# Side-chain swaps in a minibinder against MraZ

The binder covered a surface of MraZ, a transcriptional regulator from Bacillota, where two helical segments presented largely nonpolar side chains beside a short strand and loops bearing acidic residues.

Target sequence: MFKSDFSHSIDDKGRVIIPAKFRDELGEGFVITKGVKRCLWVLDAESWHTLAGKLRSISAITEEGHKLLMHFCAAAVDGETDKQGRVFLPPTLREYANLSKEAVICGMDNRLEIWSKEAYEEQLKASDDLTPLIGNPSIAEIVTF

Starting binder sequence: MTVEEEIKRLERWIEILEEFIDLFEEQLKEDPNPPEEFIEDYEKLKRRLAKARKQLAEAKKKQ

A model of the two together, with the target as the first chain:
Amino acid sequence: MFKSDFSHSIDDKGRVIIPAKFRDELGEGFVITKGVKRCLWVLDAESWHTLAGKLRSISAITEEGHKLLMHFCAAAVDGETDKQGRVFLPPTLREYANLSKEAVICGMDNRLEIWSKEAYEEQLKASDDLTPLIGNPSIAEIVTF
Amino acid sequence: MTVEEEIKRLERWIEILEEFIDLFEEQLKEDPNPPEEFIEDYEKLKRRLAKARKQLAEAKKKQ
């Protein structure tokens, strides 16, 4: 009820339905990219702008800035839905998130996440332990986004 | 998708690609010795921007 997550098949062309509820919230011109964990992030333009601001401050400082820009920006694709509300997930993104036949799509405050079913279930079990991630200030800043 | 919806999508995508490229250029300015993969990705982003601009011009011709 308070959390929306949906299990959907990925078709043989690599397409998955974005539930209509989420499409209404995303509007036109959204982006799909790699998440911090082995999932995909779906960001509308406003959420991307916020993330870009955080990336700009980090990229000016560290060698990890190259990796973060390649991870979030270079891997990103525009979200074009067809008449059935499906988006194409490129093979590189599907490999990153270990997606094959099923995906779980869940809503967060400022993004959607697309997970393999197996990874989503593992994430639910492990969701209370972020301690290893927050030891890296760059990652901790992204995770709290 | 209508022509108007396609135009809005492409305009938003172009704005995002321009911001991606700005981030890469700011990093290149601050770090003159980037990994080769970073340069390859930067060039890919520029090609994607050029493609998106062509698509937008074509969409605007359709009315």

The binder's first helix ran from target Glu28, Asp78 and Glu80, across Trp48, to Leu69. Its second helix lay against target Met70 and Ala74. All structures and binding effects described here were computed, not measured. Each step made several swaps in the template, meaning the best binder so far.

## Step 1

E30Q + E36K + D41A was predicted to bind more strongly than the starting template. Binder Asp41 had rested against target Met70 and Ala74, and alanine kept the Met70 contact. Removing a charge from this nonpolar patch may have helped, though no swap was isolated. Binder Gln30 only grazed the target, and Lys36 made no lasting contact. This variant became the template.

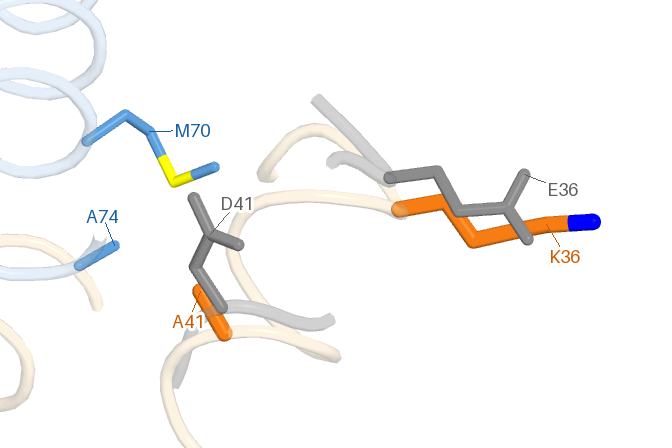
D41A and E36K with target Met70 and Ala74; in close-ups, old side chains are gray, new ones orange and target residues blue. Throughout, dashed lines are the polar contacts of just the one model drawn; the text goes by what most predictions agree on, which may be fewer bonds.

## Step 2

In the modelled complex, E19D + Q27R + L45S was predicted to bind less favorably than the template. Binder Asp19 gained a salt bridge to target Arg56. Binder Arg27 moved its hydrogen bond from the target's Ser59 backbone to Ala60 and left His66 and Leu69, while binder Phe24 lost target Leu69 and Met70. This reduced packing may have outweighed the gains. The template stayed.

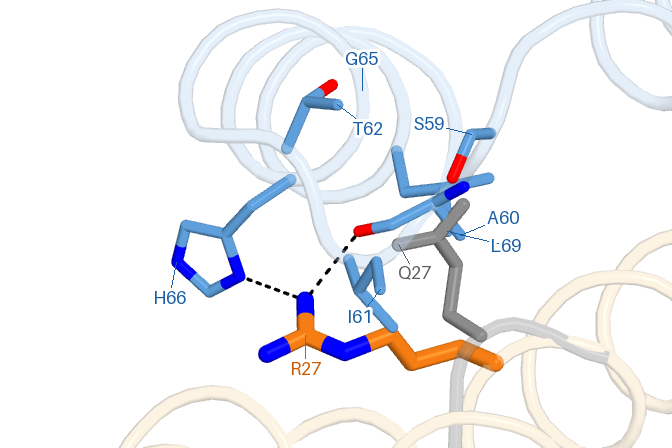
Q27R with target Ser59, Ala60, His66 and Leu69.

## Step 3

With F20K + Q30E + L45S, the modelled interaction was severely undermined. Binder Phe20 had packed against target Trp48, Cys73 and Ala76, whereas lysine retained only Cys73. A charge in this hydrophobic site was the likeliest cause, since the other swaps altered only glancing contacts. The variant was dropped.

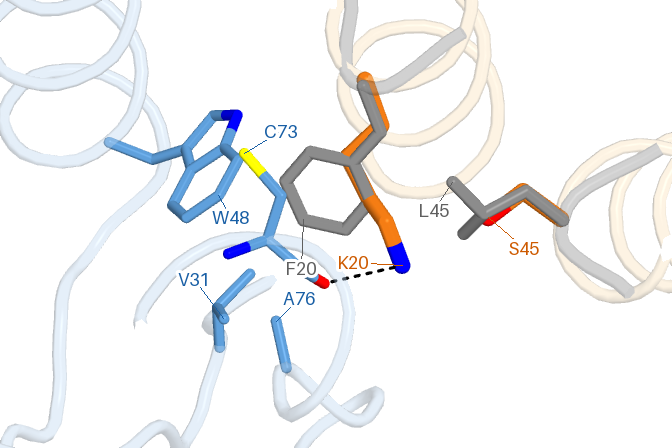
F20K and L45S with target Trp48, Cys73 and Ala76.

## Step 4

For F20M + Q27R + K54R, predicted affinity increased relative to the template. Binder Met20 kept target Trp48 and Cys73, suggesting that a flexible nonpolar chain could replace the ring. Binder Arg27 hydrogen-bonded to target His66 and the Ala60 backbone, while Arg54 stayed outside the interface. The gain could not be assigned to one swap, and all three were carried forward.

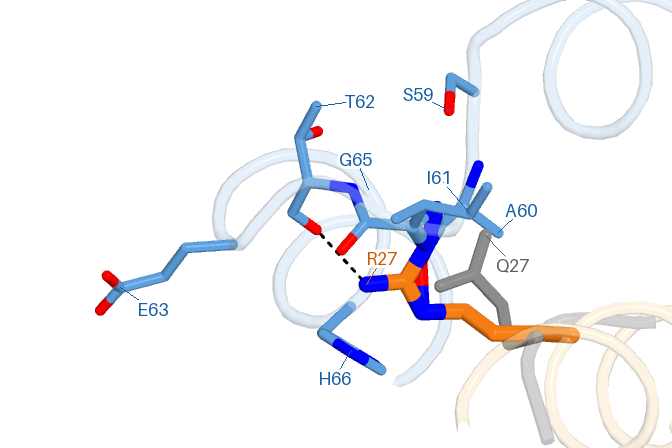
Q27R with target Ser59, Ala60 and His66.

## Step 5

K8N + M20Y + L23R was expected to make binding much weaker. No reliable pose emerged, so the new contacts were unknown. Binder Leu23 had sat among target Ala52, Leu55, Arg56 and Leu69, where arginine would plausibly bury a charge near another, and Tyr20 added a hydroxyl to a nonpolar site. The template was retained.

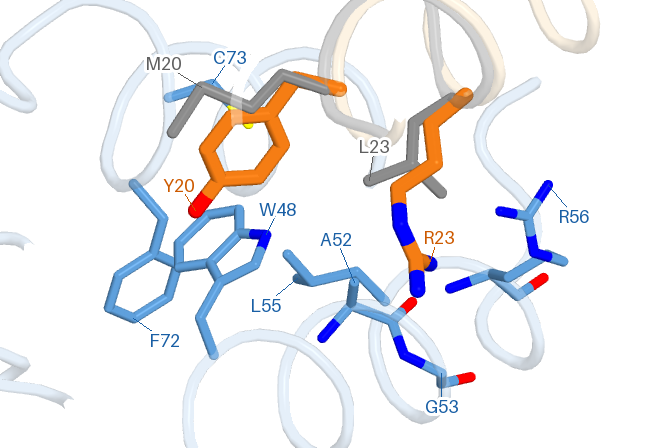
M20Y and L23R, overlaid on the earlier pose, with target Trp48, Leu55, Arg56 and Cys73.

## Step 6

E5R + R12Q + D22T was roughly equivalent to the template in predicted binding. Binder Arg5 replaced a like-charge approach to target Glu28 with a salt bridge, Gln12 still touched target Gly29, and Thr22 remained marginal. The new ion pair brought no evident net benefit, perhaps because water competed for it. The swaps were not kept.

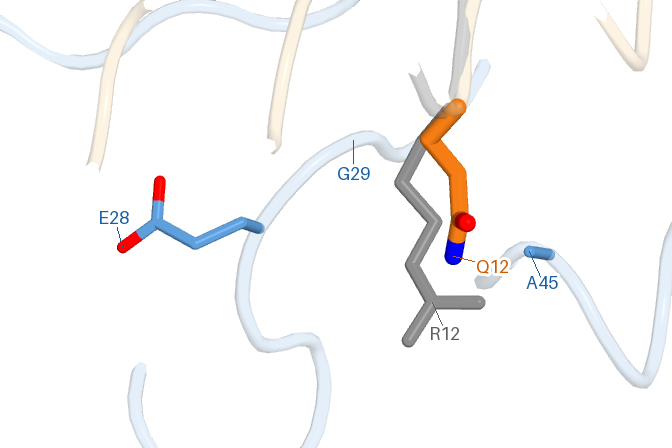
R12Q with target Glu28, Gly29 and Ala45.

## Step 7

In complex with the target, W13E + M20G + L49A was predicted to bind far less favorably than the template. Binder Trp13 had covered target Val31, Val77 and Asp78, but glutamate met only the like-charged Asp78. Binder Gly20 lost target Trp48 and scarcely reached Cys73. Stripping these hydrophobic anchors probably explained the drop, and the variant was discarded.

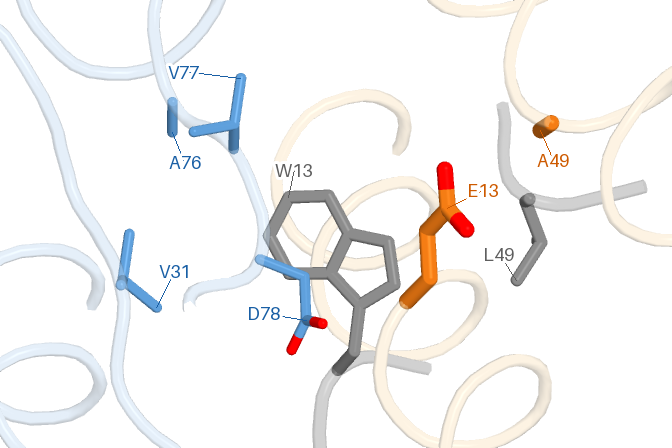
W13E and L49A with target Val31, Val77 and Asp78.

## Step 8

With E15L + E19D + L45S + Q55E, the computed interaction was reinforced. Binder Asp19 kept the hydrogen bond to target His49 and added packing on Trp48. Nearby, binder Arg12 reached target Ala45 and Ile16 reached target Phe30, suggesting closer seating of the first helix. Binder Ser45 gave up target Cys73, and Leu15 and Glu55 made no stable contact.

This variant became the template. E19D, L45S and the already adopted Q27R had together fared worse in step 2, so their effect apparently depended on the surrounding sequence.

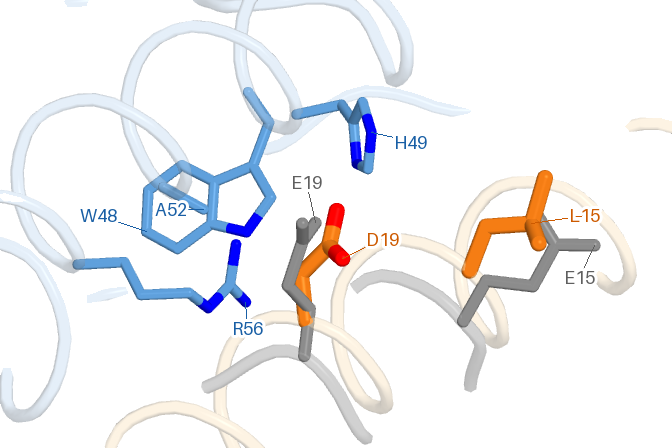
E19D and E15L with target Trp48, His49 and Ala52.

## Step 9

For L23M + E26I + Q30S + F38L, predicted affinity fell sharply relative to the template. Binder Met23 preserved leucine's partners, and Ile26 merely brushed target Ala60. However, binder Ser30 nearly lost target Ile61, and Leu38 only skimmed target His66, Leu69 and Met70, which phenylalanine had covered. New salt bridges to target Arg56 apparently could not offset the thinner packing. The template stood.

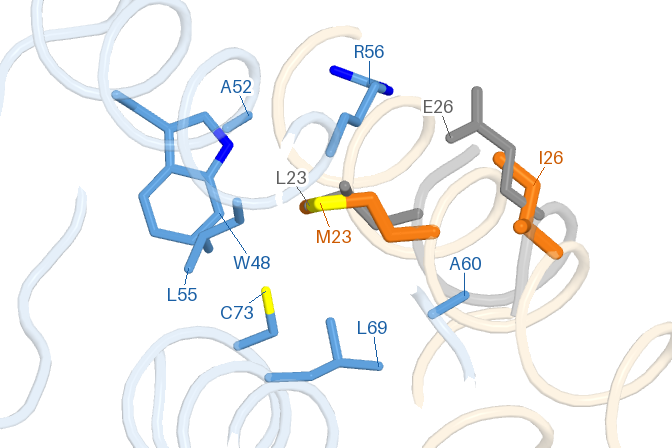
L23M and E26I with target Ala52, Leu55, Arg56, Ala60 and Leu69.

## Step 10

F24K + F38Y + A41R was expected to weaken binding greatly. The pose shifted: binder Lys24 abandoned target Leu69 and Cys73 for a hydrogen bond to the Ala76 backbone, while Tyr38 moved to target Ala74 and Arg41 to target Val77. The added charges and hydroxyl probably suited the original nonpolar patch poorly. None was kept.

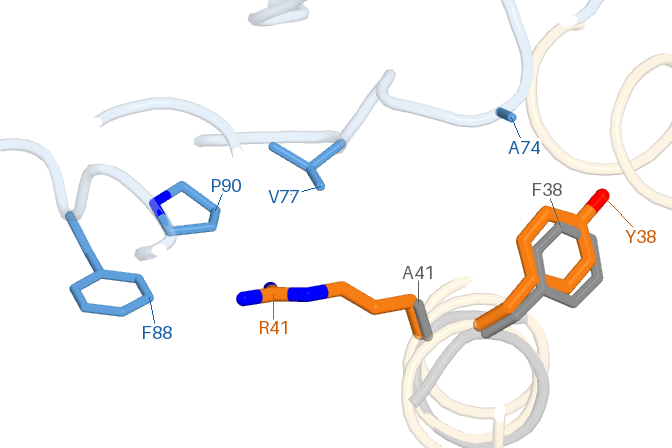
A41R and F38Y, with the old binder overlaid on the new pose, near target Ala74 and Val77.

## Step 11

R12F + L23F + F24Y was far weaker than the template in predicted binding, and no dependable pose was obtained. Binder Leu23 and Phe24 had both packed against target Leu69, so enlarging them might have caused crowding, but this remained conjecture. The template was unchanged.

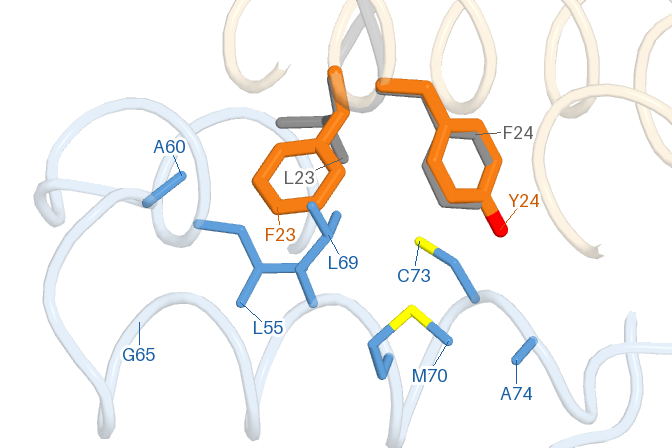
L23F and F24Y, overlaid on the earlier pose, with target Leu55, Leu69 and Cys73.

## Step 12

In the modelled complex, Q30R + F38H + A41F was predicted to bind much less favorably than the template. The more polar binder His38 lost target Leu69, and Arg30 only grazed target Ile61, where glutamine had packed. Binder Phe41 added target Cys73, apparently without compensating. The variant was set aside.

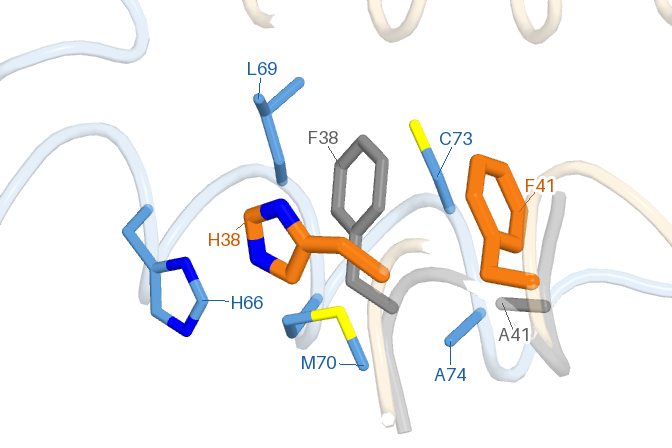
F38H and A41F with target His66, Leu69, Met70, Cys73 and Ala74.

## Step 13

With D19T + F38H + A41I, the predicted interaction was heavily undermined. Binder Thr19 kept target Trp48 but lost Ala52 and the hydrogen bond to His49. Binder His38 hydrogen-bonded to target His66 yet again missed Leu69, while Ile41 added target Met70. The repeated decline with His38 suggested a preference for phenylalanine, although F38H was never tested alone. The template remained.

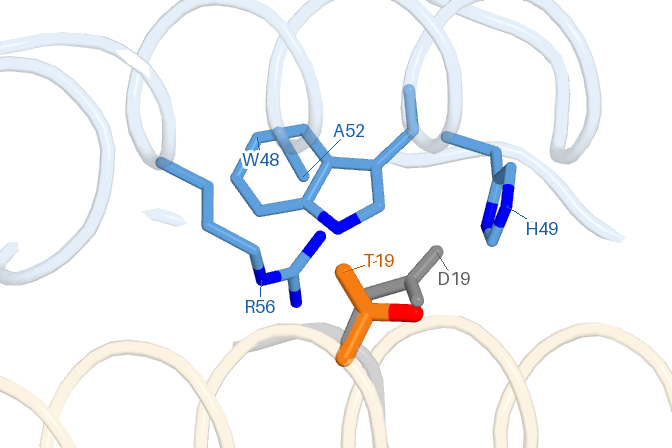
D19T with target Trp48, His49 and Ala52.

## Step 14

For R9S + P35S + E37D, computed affinity decreased relative to the template. Binder Arg9 had formed salt bridges with target Asp78 and Glu80, which the short, neutral serine could not replace. Binder Ser35 also loosened proline's contact with target His66, while position 37 remained marginal. Either loss could have contributed, and the swaps were dropped.

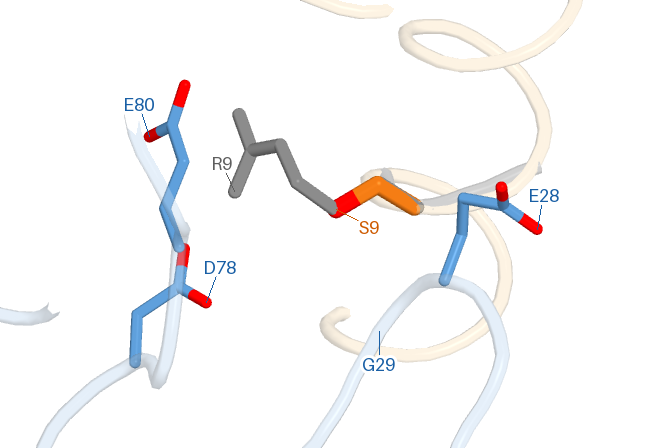
R9S with target Gly29, Asp78 and Glu80.

## Step 15

R9N + R27N + F38I was expected to make binding far weaker. Binder Asn9 traded the salt bridges for a hydrogen bond to the target's Gly29 backbone. Binder Asn27 and Ile38 kept their predecessors' partners, so the contacts pointed to lost charge pairing but did not fully explain the size of the decline. The template was kept.

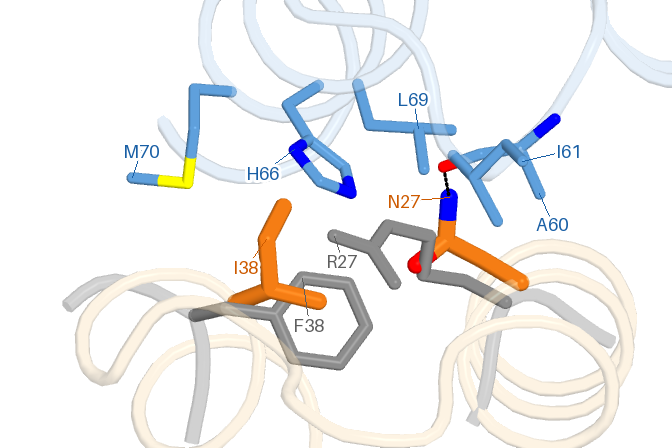
R27N and F38I with target Ala60, His66, Leu69 and Met70.

## Step 16

R12G + R27K + E37Q was weaker than the template in predicted binding. Binder Gly12 barely reached target Gly29 and Ala45, where arginine had packed, and may have destabilized its helix. Binder Lys27 preserved packing but lost the hydrogen bond to the target's Ala60 backbone. These swaps were not adopted.

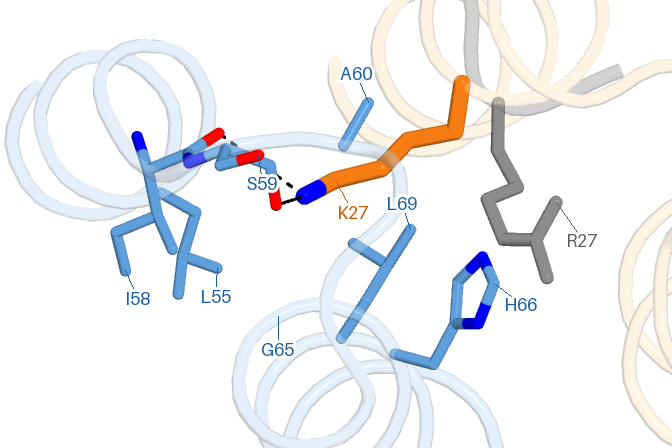
R27K with target Ala60 and Leu69.

## What the predictions favored

The best design came from step 8 and combined the swaps of steps 1, 4 and 8. It had a confidently modelled interface and was predicted to bind far better than the starting binder.

Final binder sequence: MTVEEEIKRLERWILILEDMIDLFEERLKQDPNPPKEFIEAYEKSKRRLAKARRELAEAKKKQ

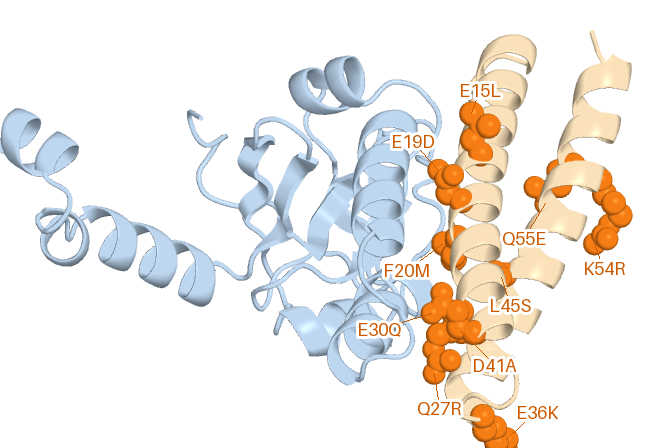
The final complex, with the target pale blue, the binder pale orange and side chains differing from the start as orange spheres.

The predictions favored a hydrophobic strip on the binder: Trp13 over target Val31 and Val77, Ile16 and Met20 against target Trp48, and Leu23, Phe24 and Phe38 around target Leu69. A small alanine suited binder position 41, beside target Ala74. Polar binder residues bordered this strip, with Arg9 pairing with target Asp78 and Glu80, Asp19 hydrogen-bonding to target His49, and Arg27 to the target's Ala60 backbone.

Because swaps came in groups, individual preferences remained inferences. The predictions argued against placing charges in the strip, shrinking its anchors, replacing binder Phe38 or removing the positive charge at position 9. Extra salt bridges did not appear to make up for lost nonpolar packing.